Target: Replication protein RepA, from Candidatus Lokiarchaeota archaeon: MEENRDNQKISAKRVMIKDLKKMEIGSQVQITGFVKGNIEEEKILLDDRTGEITIDIKKLKFPFKTDDLINVFAKVKPTMEGEKKLEAIFFQDMSNLNFDHFQKLYDVKKELTK
Starting binder, a nanobody: QVQLVETGGGLVQAGGSLRLSCAASGRTSSIVAMAWFRQAPGTEREFVALISRSGNTNYADSVKGRFVISRDNDKNMAYLQMNSLKSEDTAIYYCGADPILVPPEDNRPEDYDYWGQGTQVTVSS

Predicted starting complex, target first:
């Protein structure tokens, strides 16, 4: 069976946790932050210095440890009760990122796109 | 659905101590922030203290040094130890919970998705 191989990039809005409540169900987001724990091997706790949030990793391999800096691509999904949750798609190792510089650039870009 | 139940309120003399508990039940694995707010008659609901799932805490200036928030993630409990109580601490104390920790400057009641029914604390002179 042949697959159609498109070059389409995954489009995911880069956000910090402080801005997540504004994101709509069905959106794809990317969040860069520090791993703060694993909950029942089904969720991770992520802290990006602007907030904390849990992200559902389902059965994805998660080869990172507490305090690793990662970027998480996730989809905003509804719960059965109509609440919002983040469901991970994949992860990137960001251990070489200067997080302070990244956060400053995020805030500048947010102001320019008003 | 998350339900929150506060216990431990009551009447206490000024200078005394009281410990409040907040039990969370239901779908609690997504809860990150647990917080205490209070409301006296004729006032707005006011932030008292918060604790994140990772153990980060913040306090209103009016209670700093007198109140201690703690949490047990395995039991889905948050606690507020209130020491050196003053008559100004008289209020209904509410437990709030949210899936996102919000920065201290933005800790408003509308930032919390879940609330308990409250427990009365009365400090007599």
């Amino acid at each position: 069976m042949e697959e159609n191989r498109d070059n389409q990039k995954i489009s995911a809005k880069r956000v910090m946790i402080k801005d997540l409540k504004k994101m709509e169900i069905g959106s794809q987001v990317q969040i860069t932050g520090f791993v703060k724990g694993n909950i029942e091997e089904e969720k991770i706790l992520l802290d990006d210095r602007t907030g904390e949030i849990t992200i559902d990793i389902k059965k994805l391999k998660f080869p990172f440890k507490t305090d690793d800096l990662i970027n998480v691509f996730a989809k905003v999904k509804p719960t059965m009760e109509g609440e919002k949750k983040l469901e991970a798609i994949f992860f990137q190792d960001m251990s070489n990122l200067n997080f302070d510089h990244f956060q400053k650039l995020y805030d500048v870009k947010k102001e320019l796109t008003k | 659905q998350v339900q929150l139940v506060e216990t431990g309120g009551g009447l206490v003399q000024a200078g005394g101590s009281l410990r409040l508990s907040c039990a969370a039940s239901g779908r609690t694995s997504s809860i990150v922030a647990m917080a205490w707010f209070r409301q006296a008659p004729g006032t707005e609901r006011e932030f008292v203290a918060l604790i994140s799932r990772s153990g980060n805490t913040n306090y209103a200036d009016s209670v700093k040094g007198r109140f201690v928030i703690s949490r047990d993630n395995d039991k889905n409990m948050a606690y507020l130890q209130m020491n050196s109580l003053k008559s100004e601490d008289t209020a209904i104390y509410y437990c709030g919970a949210d899936p996102i920790l919000v920065p201290p400057e933005d800790n408003r009641p509308e930032d919390y998705d879940y609330w308990g029914q409250g427990t009365q604390v009365t400090v007599s002179s």
All structures here are predicted, and the binding outcomes are computed from those models rather than measured.

The first mutant is R27K/S52R. In this variant, the interaction with the target is predicted to be weakened, so the starting design stays the parent. Counting straight along the binder chain, both positions lie in the variable loops, Arg27 in CDR1 and Ser52 in CDR2. Arg27 makes only slight contact with the target's Met80, while Ser52 hydrogen-bonds to the target's Glu52. The model finds no reliable placement for the mutant. Arg52 has the right charge for Glu52, so its bulk is the likelier problem.

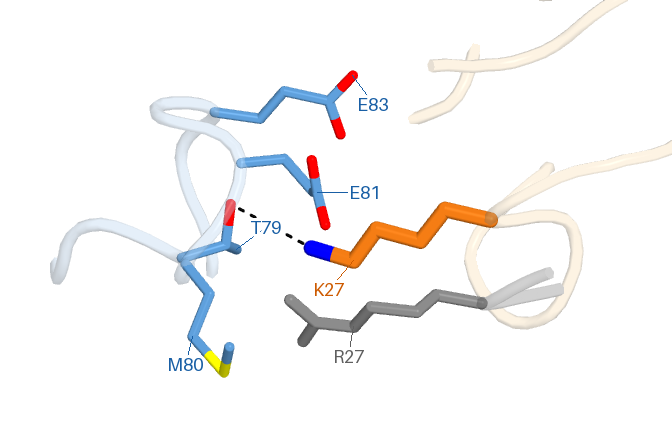
Close-up of R27K, with the old side chain in gray, the new one in orange and target residues Thr79, Met80, Glu81 and Glu83 in blue. The close-ups each come from a single predicted structure, whose polar contacts are dashed; the text goes by what most predictions agree on, which may be fewer bonds.

The next mutant is I100N/L101A, in CDR3. Probably, the pair leaves the binder binding the target less tightly, and the parent is kept. In the parent, Ile100 sits against the target's Lys21 and Ile53, and Leu101 pairs backbone to backbone with Glu52 while also resting on it. No dependable pose emerges for the mutant, so its contacts are unknown. Asn100 is polar where Ile100 is greasy, which plausibly suits Ile53 poorly.

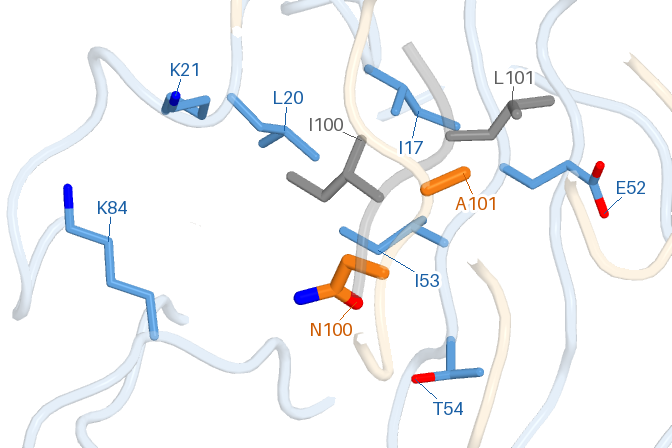
Close-up of I100N and L101A, with target residues Ile17, Leu20, Lys21, Glu52, Ile53, Thr54 and Lys84 drawn.

S29Y/S52Y puts a Tyr in CDR1 and another in CDR2. Incorporating both is predicted to reduce affinity, and the parent does not change. Ser29 lies against the target's Lys43, and Ser52 hydrogen-bonds to Glu52. The modelled complex is too uncertain to show what either Tyr does. Both are much larger than Ser, so crowding is a reasonable guess, though the two changes cannot be separated.

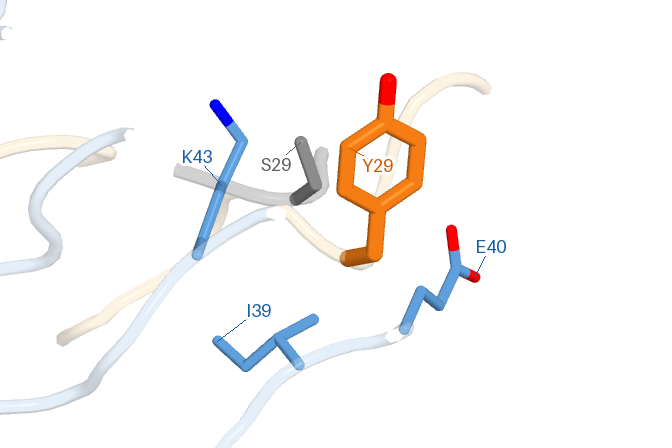
Close-up of S29Y, with target residues Ile39, Glu40 and Lys43 drawn.

A33T/L101S comes next. It is predicted to render the binder less potent at binding the target, so the parent stands. Ala33, in CDR1, has no steady contact with the target, whereas Leu101, in CDR3, pairs through its backbone with Glu52 and covers it with its side chain. Ser101 is smaller and polar and offers less cover. Still, the mutant's pose is not trustworthy, and the contacts do not settle which change matters.

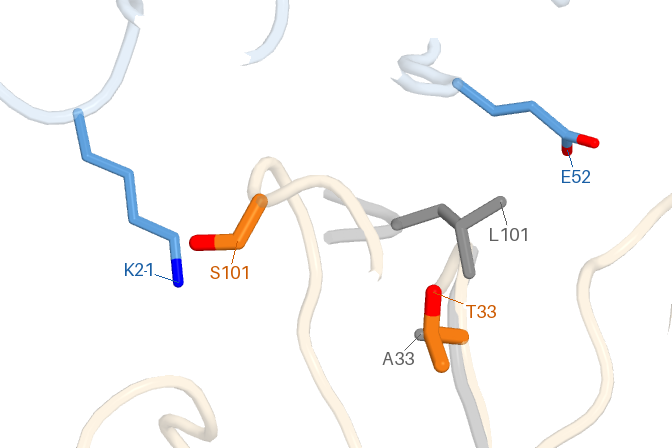
Close-up of L101S and A33T, with the variant laid onto the earlier design's pose and target residues Lys21 and Glu52 drawn.

S52R/D98R brings two Arg residues into the binder. The interaction made by this variant is predicted to lose much of its strength against the parent, which remains in place. Ser52 gives up its place beside Glu52, and Asp98, in CDR3, gives up a salt bridge with the target's Lys21. The new contacts cannot be read from the model. Arg98 would bring a positive charge towards a positive Lys21, a likely source of repulsion.

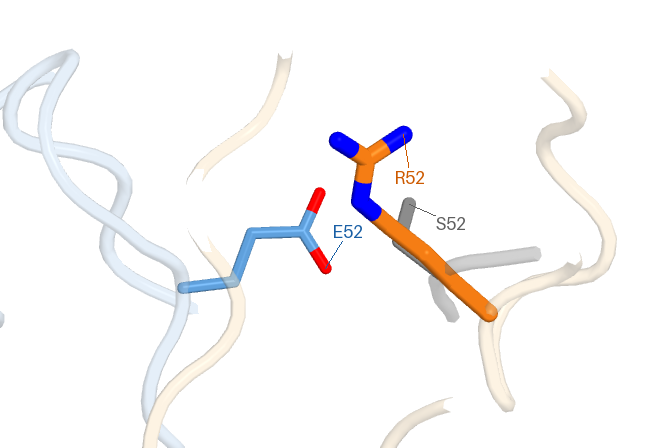
Close-up of S52R, with target residue Glu52 drawn.

S54W/P99L in the binder: likely a much poorer binder than the parent, which is retained. Ser54, in CDR2, hydrogen-bonds to the target's Glu52. Pro99, in CDR3, only grazes Glu52, Ile53 and Thr54. The model cannot place the mutant with confidence. Trp54 replaces a small polar side chain with a large, mostly nonpolar one, which probably fits poorly beside a charged Glu.

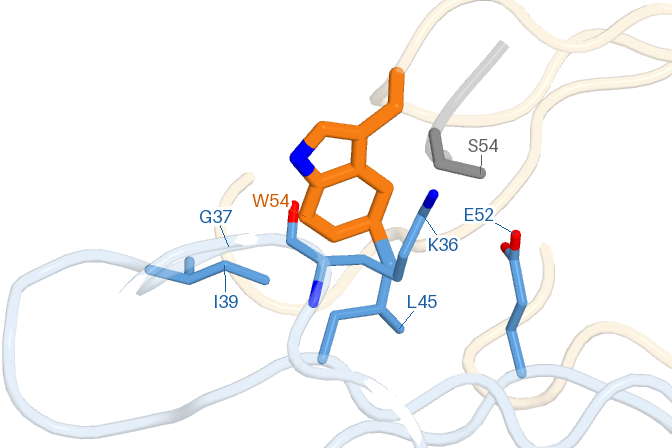
Close-up of S54W, with target residues Lys36, Gly37, Ile39, Leu45 and Glu52 drawn.

The mutant V32P/S54G changes CDR1 and CDR2 together. In this variant, the interaction with the target is predicted to be greatly weakened, and the parent carries on. Val32 rests on the target's Glu52 and Ile53, and Ser54 hydrogen-bonds to Glu52. What replaces these contacts is unclear, as the pose is unreliable. Gly54 has no side chain to offer a hydrogen bond, which may be part of the loss; the share due to Pro32 is unknown.

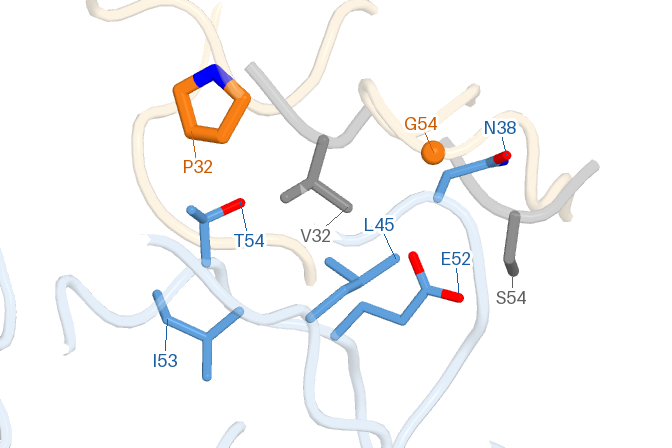
Close-up of V32P and S54G, with target residues Asn38, Leu45, Glu52, Ile53 and Thr54 drawn.

S29T/Y114W pairs a change in CDR1 with one at the end of CDR3. Probably, it leaves the binder binding the target more tightly, and this mutant becomes the parent. Ser29 touches only Lys43; Thr29 reaches the target's Ile39, Glu40 and Lys43 and hydrogen-bonds to Glu42. Tyr114 both hydrogen-bonds to Glu83 and lies against it, while Trp114 keeps only the second contact. The extra methyl group of Thr29 plausibly helps, but the pair is tested together.

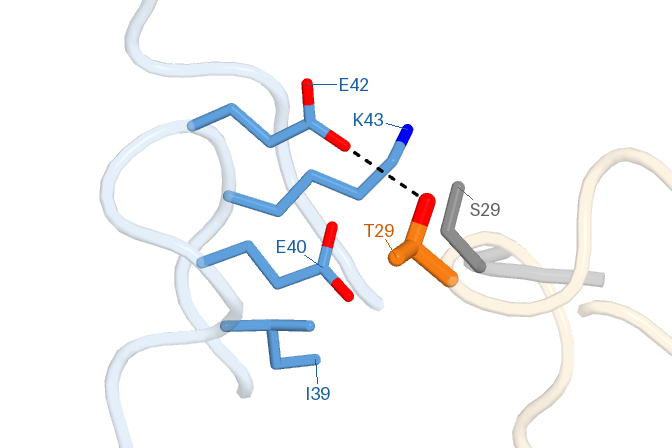
Close-up of S29T, with target residues Ile39, Glu40, Glu42 and Lys43 drawn.

D113Y is a single change in CDR3. Incorporating it is predicted to boost affinity by a wide margin, and the mutant becomes the parent. Asp113 sits close to the target's Glu83, negative against negative. Tyr113 lies against Glu81 and Glu83 instead, and its side chain hydrogen-bonds to the backbone of Glu81. Elsewhere, Val2 and Trp114 gain hydrogen bonds to Glu81, and Val102 settles on Lys18. Removing the like charge is a likely reason for the gain.

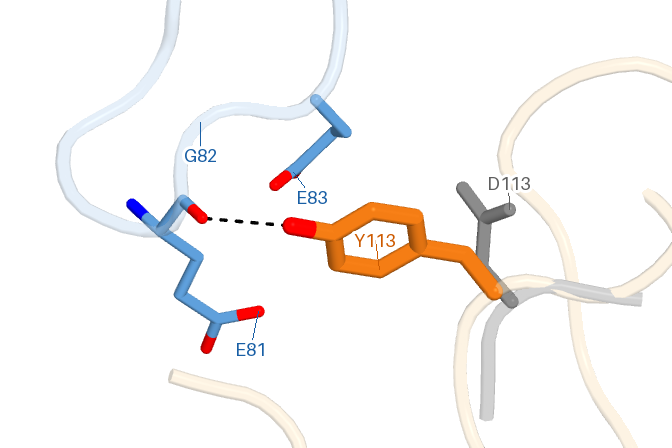
Close-up of D113Y, with target residues Glu81, Gly82 and Glu83 drawn.

L101S/P103S places two Ser residues in CDR3. It is predicted to render the binder less potent at binding the target, so the parent is unchanged. Leu101 loses its backbone pairing with Glu52; Ser101 instead makes a backbone hydrogen bond to Lys21 and touches Ile53. Ser103 moves onto Lys18, where Pro103 had only light contact with Thr50 and Gly51. Val32 shifts from Glu52 and Ile53 to Thr54, and Val2 loses its hydrogen bond to Glu81. The lost backbone bonds probably outweigh the new contacts.

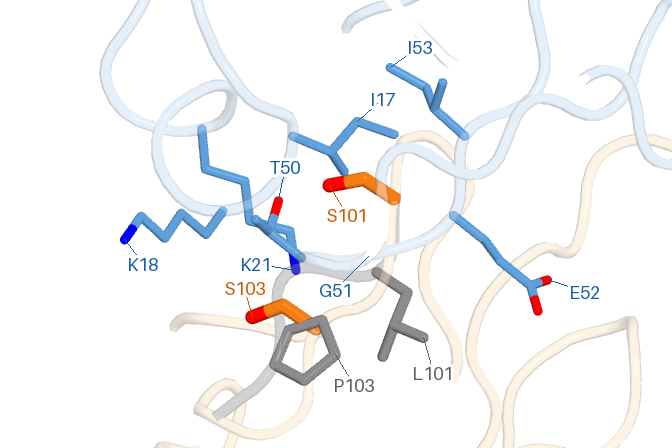
Close-up of L101S and P103S, with the old binder laid onto the new pose and target residues Ile17, Lys18, Lys21, Thr50, Gly51, Glu52 and Ile53 drawn.

R53K/L101N joins a change in CDR2 to one in CDR3. The interaction made by this variant is predicted to keep about the strength of the parent, and the parent is not replaced. Lys53 still covers the target's Ile39 and Leu45, as Arg53 does, and adds a backbone hydrogen bond to Glu52. Asn101 keeps the backbone pairing with Glu52 but not the side-chain cover, and Asn56 loses its hydrogen bond there. Gains and losses seem to balance.

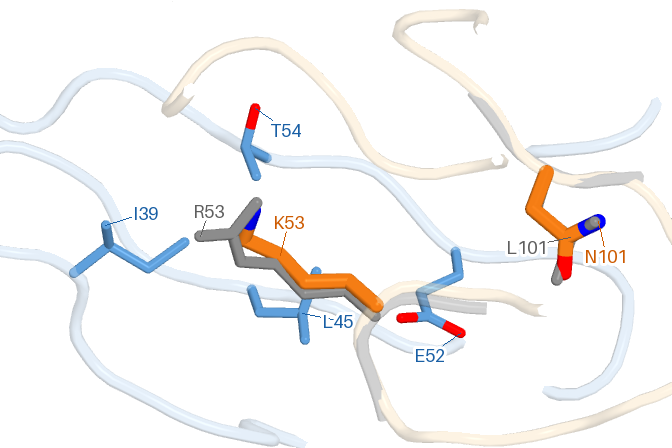
Close-up of R53K and L101N, with target residues Ile39, Leu45, Glu52 and Thr54 drawn.

S54H/I100K in the binder: likely a far poorer binder than the parent, which stays. Ser54 holds Glu52 through both its backbone and its side chain, and Ile100 lies against Lys21 and Ile53. The model leaves the mutant without a convincing pose. Lys100 would set a positive charge near the target's own Lys21 and is a poor match for Ile53, so this change may well contribute, but His54 cannot be cleared.

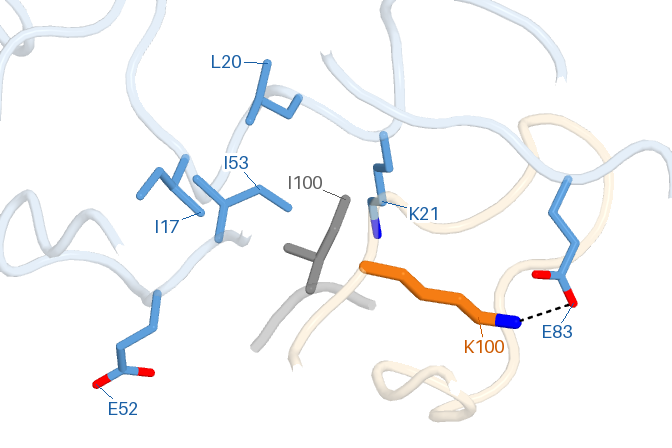
Close-up of I100K, with target residues Ile17, Leu20, Lys21, Glu52, Ile53 and Glu83 drawn.

I100R/W114Y changes two CDR3 positions, returning 114 to its original Tyr. In this variant, the interaction with the target is predicted to be severely weakened, and the parent holds. Ile100 covers Lys21 and Ile53, while Trp114 hydrogen-bonds to Glu81 and rests on Glu83. No firm contacts can be assigned to the mutant. Arg100, like Lys at this position, brings positive charge towards Lys21, which probably counts against it.

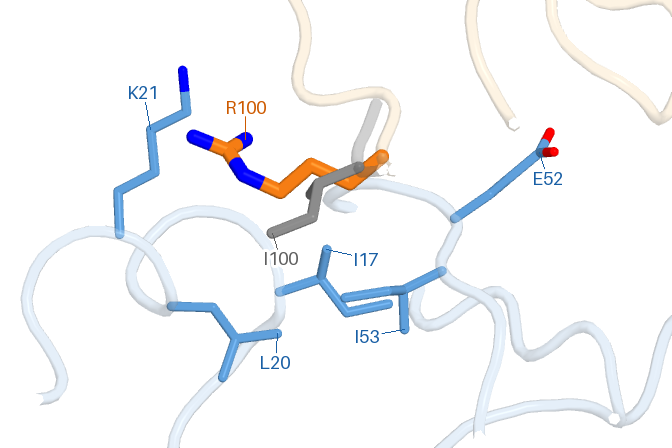
Close-up of I100R, with target residues Ile17, Leu20, Lys21, Glu52 and Ile53 drawn.

S54T/L101I makes two conservative changes. Probably, it leaves the binder binding the target less tightly, and the parent is kept. Thr54 retains both hydrogen bonds to Glu52 and adds contact with Lys36. Ile101 keeps the backbone pairing and the cover of Glu52. Val32 gains Thr54 of the target, and Ile100 gains Ile17 and Leu20; only the hydrogen bond from Asn56 to Glu52 disappears. The contacts do not really explain the decline.

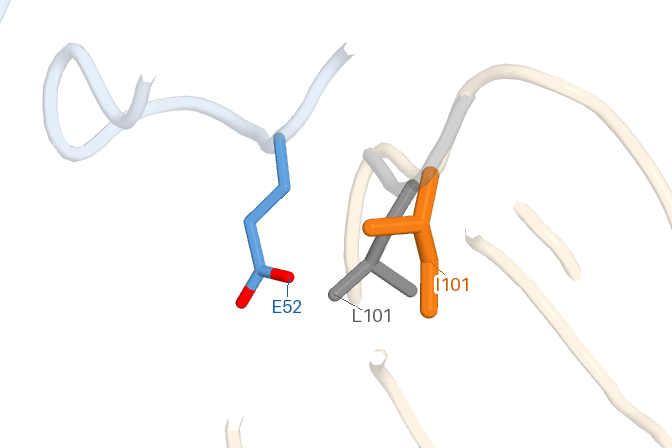
Close-up of L101I, with target residue Glu52 drawn.

T29S is a single change that restores the original Ser in CDR1. Incorporating it is predicted to reduce affinity, so the parent keeps Thr29. Thr29 touches Ile39, Glu40 and Lys43 and hydrogen-bonds to Glu42, whereas Ser29 keeps only Lys43. Tyr113 also loses its contact with Glu81. The missing methyl group is a plausible cause, and with nothing else altered, the predicted loss belongs to this position.

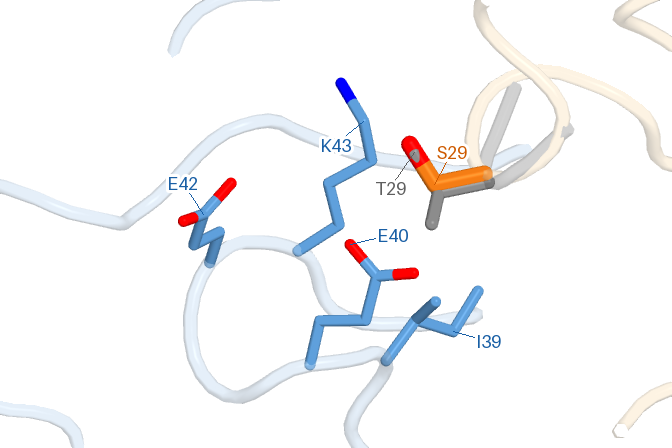
Close-up of T29S, with target residues Ile39, Glu40, Glu42 and Lys43 drawn.

S52N/Y113I spans CDR2 and CDR3. It is predicted to render the binder much less potent at binding the target, and the parent remains. Ser52 hydrogen-bonds to Glu52; Tyr113 hydrogen-bonds to the backbone of Glu81 and lies against Glu81 and Glu83. The mutant's arrangement is not resolved. Ile113 is nonpolar and cannot form the side-chain hydrogen bond that Tyr113 does, a likely cost, although Asn52 may add its own.

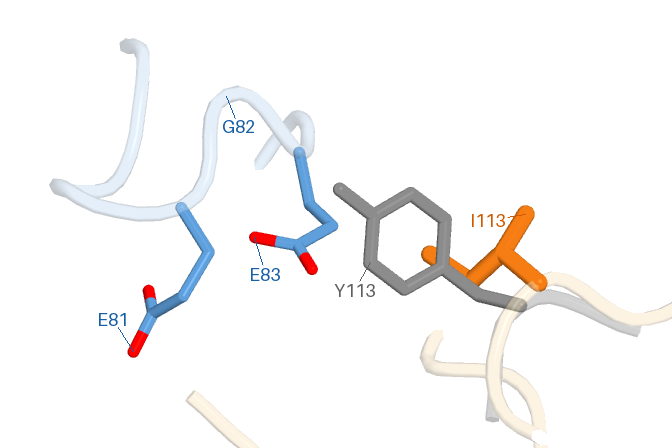
Close-up of Y113I, with target residues Glu81, Gly82 and Glu83 drawn.

S54T/I100T puts Thr at both positions. The interaction made by this variant is predicted to lose a great deal of strength against the parent, which is retained. Thr54 keeps its side-chain hydrogen bond to Glu52 and touches Lys36, but the backbone one goes. Thr100 has only faint contact with Ile17, Lys21, Glu52 and Ile53. Val2 and Trp114 both lose their hydrogen bonds to Glu81. Thr100 is smaller and more polar than Ile100, which probably loosens this patch.

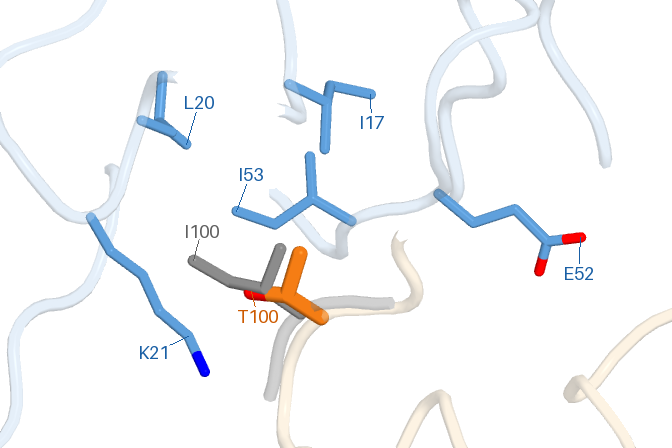
Close-up of I100T, with target residues Ile17, Leu20, Lys21, Glu52 and Ile53 drawn.

V102Y/P103I changes neighbors in CDR3. In the binder, it is likely far better than the parent, and it takes over that role. The predicted pose shifts. Val102 leaves Ile17 and Lys18; Tyr102 covers Gly51 and Glu52 and pairs with Glu52 through its backbone. Ile103 rests on Lys18 and Lys21, where Pro103 had little contact. Ile100 now pairs with the backbone of Thr54 and touches Glu83. Against this, Gln1 and Val2 lose hydrogen bonds to Glu81, Thr29 loses Ile39, and Asp98 nears the like-charged Glu83. Larger side chains covering more of the target are a likely reason, shared between the two changes.

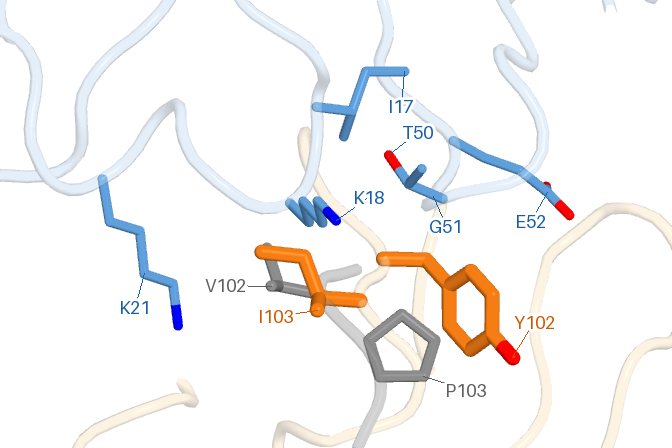
Close-up of V102Y and P103I, with the old binder laid onto the new pose and target residues Ile17, Lys18, Lys21, Thr50, Gly51 and Glu52 drawn.

S52E is a single change in CDR2. Probably, it leaves the binder binding the target far less tightly, so the parent stands. Ser52 hydrogen-bonds to the target's Glu52, and the model finds no secure pose once Glu replaces it. Two negative side chains would then face each other, and repulsion is the simplest inference. Here the predicted loss can be assigned to position 52 alone.

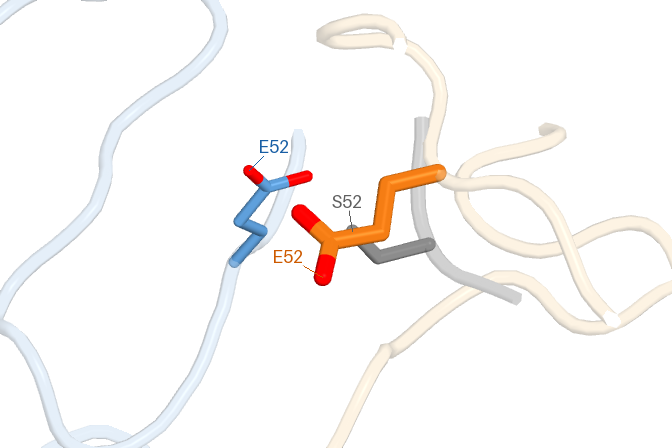
Close-up of S52E, with target residue Glu52 drawn.

The overall best is the V102Y/P103I mutant, which also carries S29T, D113Y and Y114W from earlier rounds. It is predicted to bind far better than the starting design.

Final design: QVQLVETGGGLVQAGGSLRLSCAASGRTTSIVAMAWFRQAPGTEREFVALISRSGNTNYADSVKGRFVISRDNDKNMAYLQMNSLKSEDTAIYYCGADPILYIPEDNRPEDYYWWGQGTQVTVSS

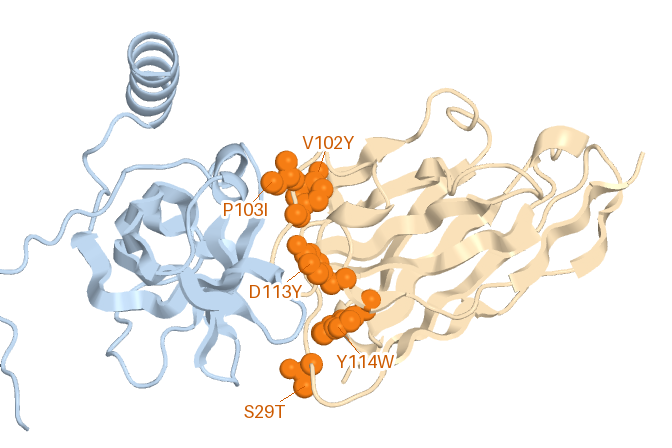
The whole final complex, with the target in pale blue, the binder in pale orange and the side chains that differ from the start as orange spheres.

What this target wants, as far as the predictions go, is a binder built around its Glu52 strand. In CDR2, they favor small, polar Ser at 52 and 54, both hydrogen-bonded to Glu52. Glu at 52 is predicted to lose on its own; Arg, Tyr and Asn there lose only in company, as do Trp, Gly, His and Thr at 54. Arg53 covers Leu45, and Lys may serve as well, since it holds level alongside L101N.

In CDR3, position 100 favors a greasy side chain against Ile53. Asn, Lys, Arg and Thr all appear in losing pairs, so polar or positive replacements look risky, though none is tested alone. Position 101 is less clear: Asn is tolerated in one pair, while Ala, Ser and Ile sit in pairs that lose. Tyr102 and Ile103 are favored as a pair, covering Gly51, Glu52, Lys18 and Lys21.

Near the target's Glu81 and Glu83, the predictions favor an aromatic side chain without negative charge. Tyr113 has the clearest support, as it replaces Asp in a single change; Trp114 is favored only alongside other changes. In CDR1, Thr29 is preferred to Ser, which the single reversal supports.

Charge needs care throughout. Negative side chains suit Lys21, which Asp106 and Asp111 engage in the final model, but they are best kept away from Glu52, Glu81 and Glu83. Asp98 still lies near Glu83, an unfavorable contact that the final design tolerates. Positive side chains facing Lys21 are best avoided.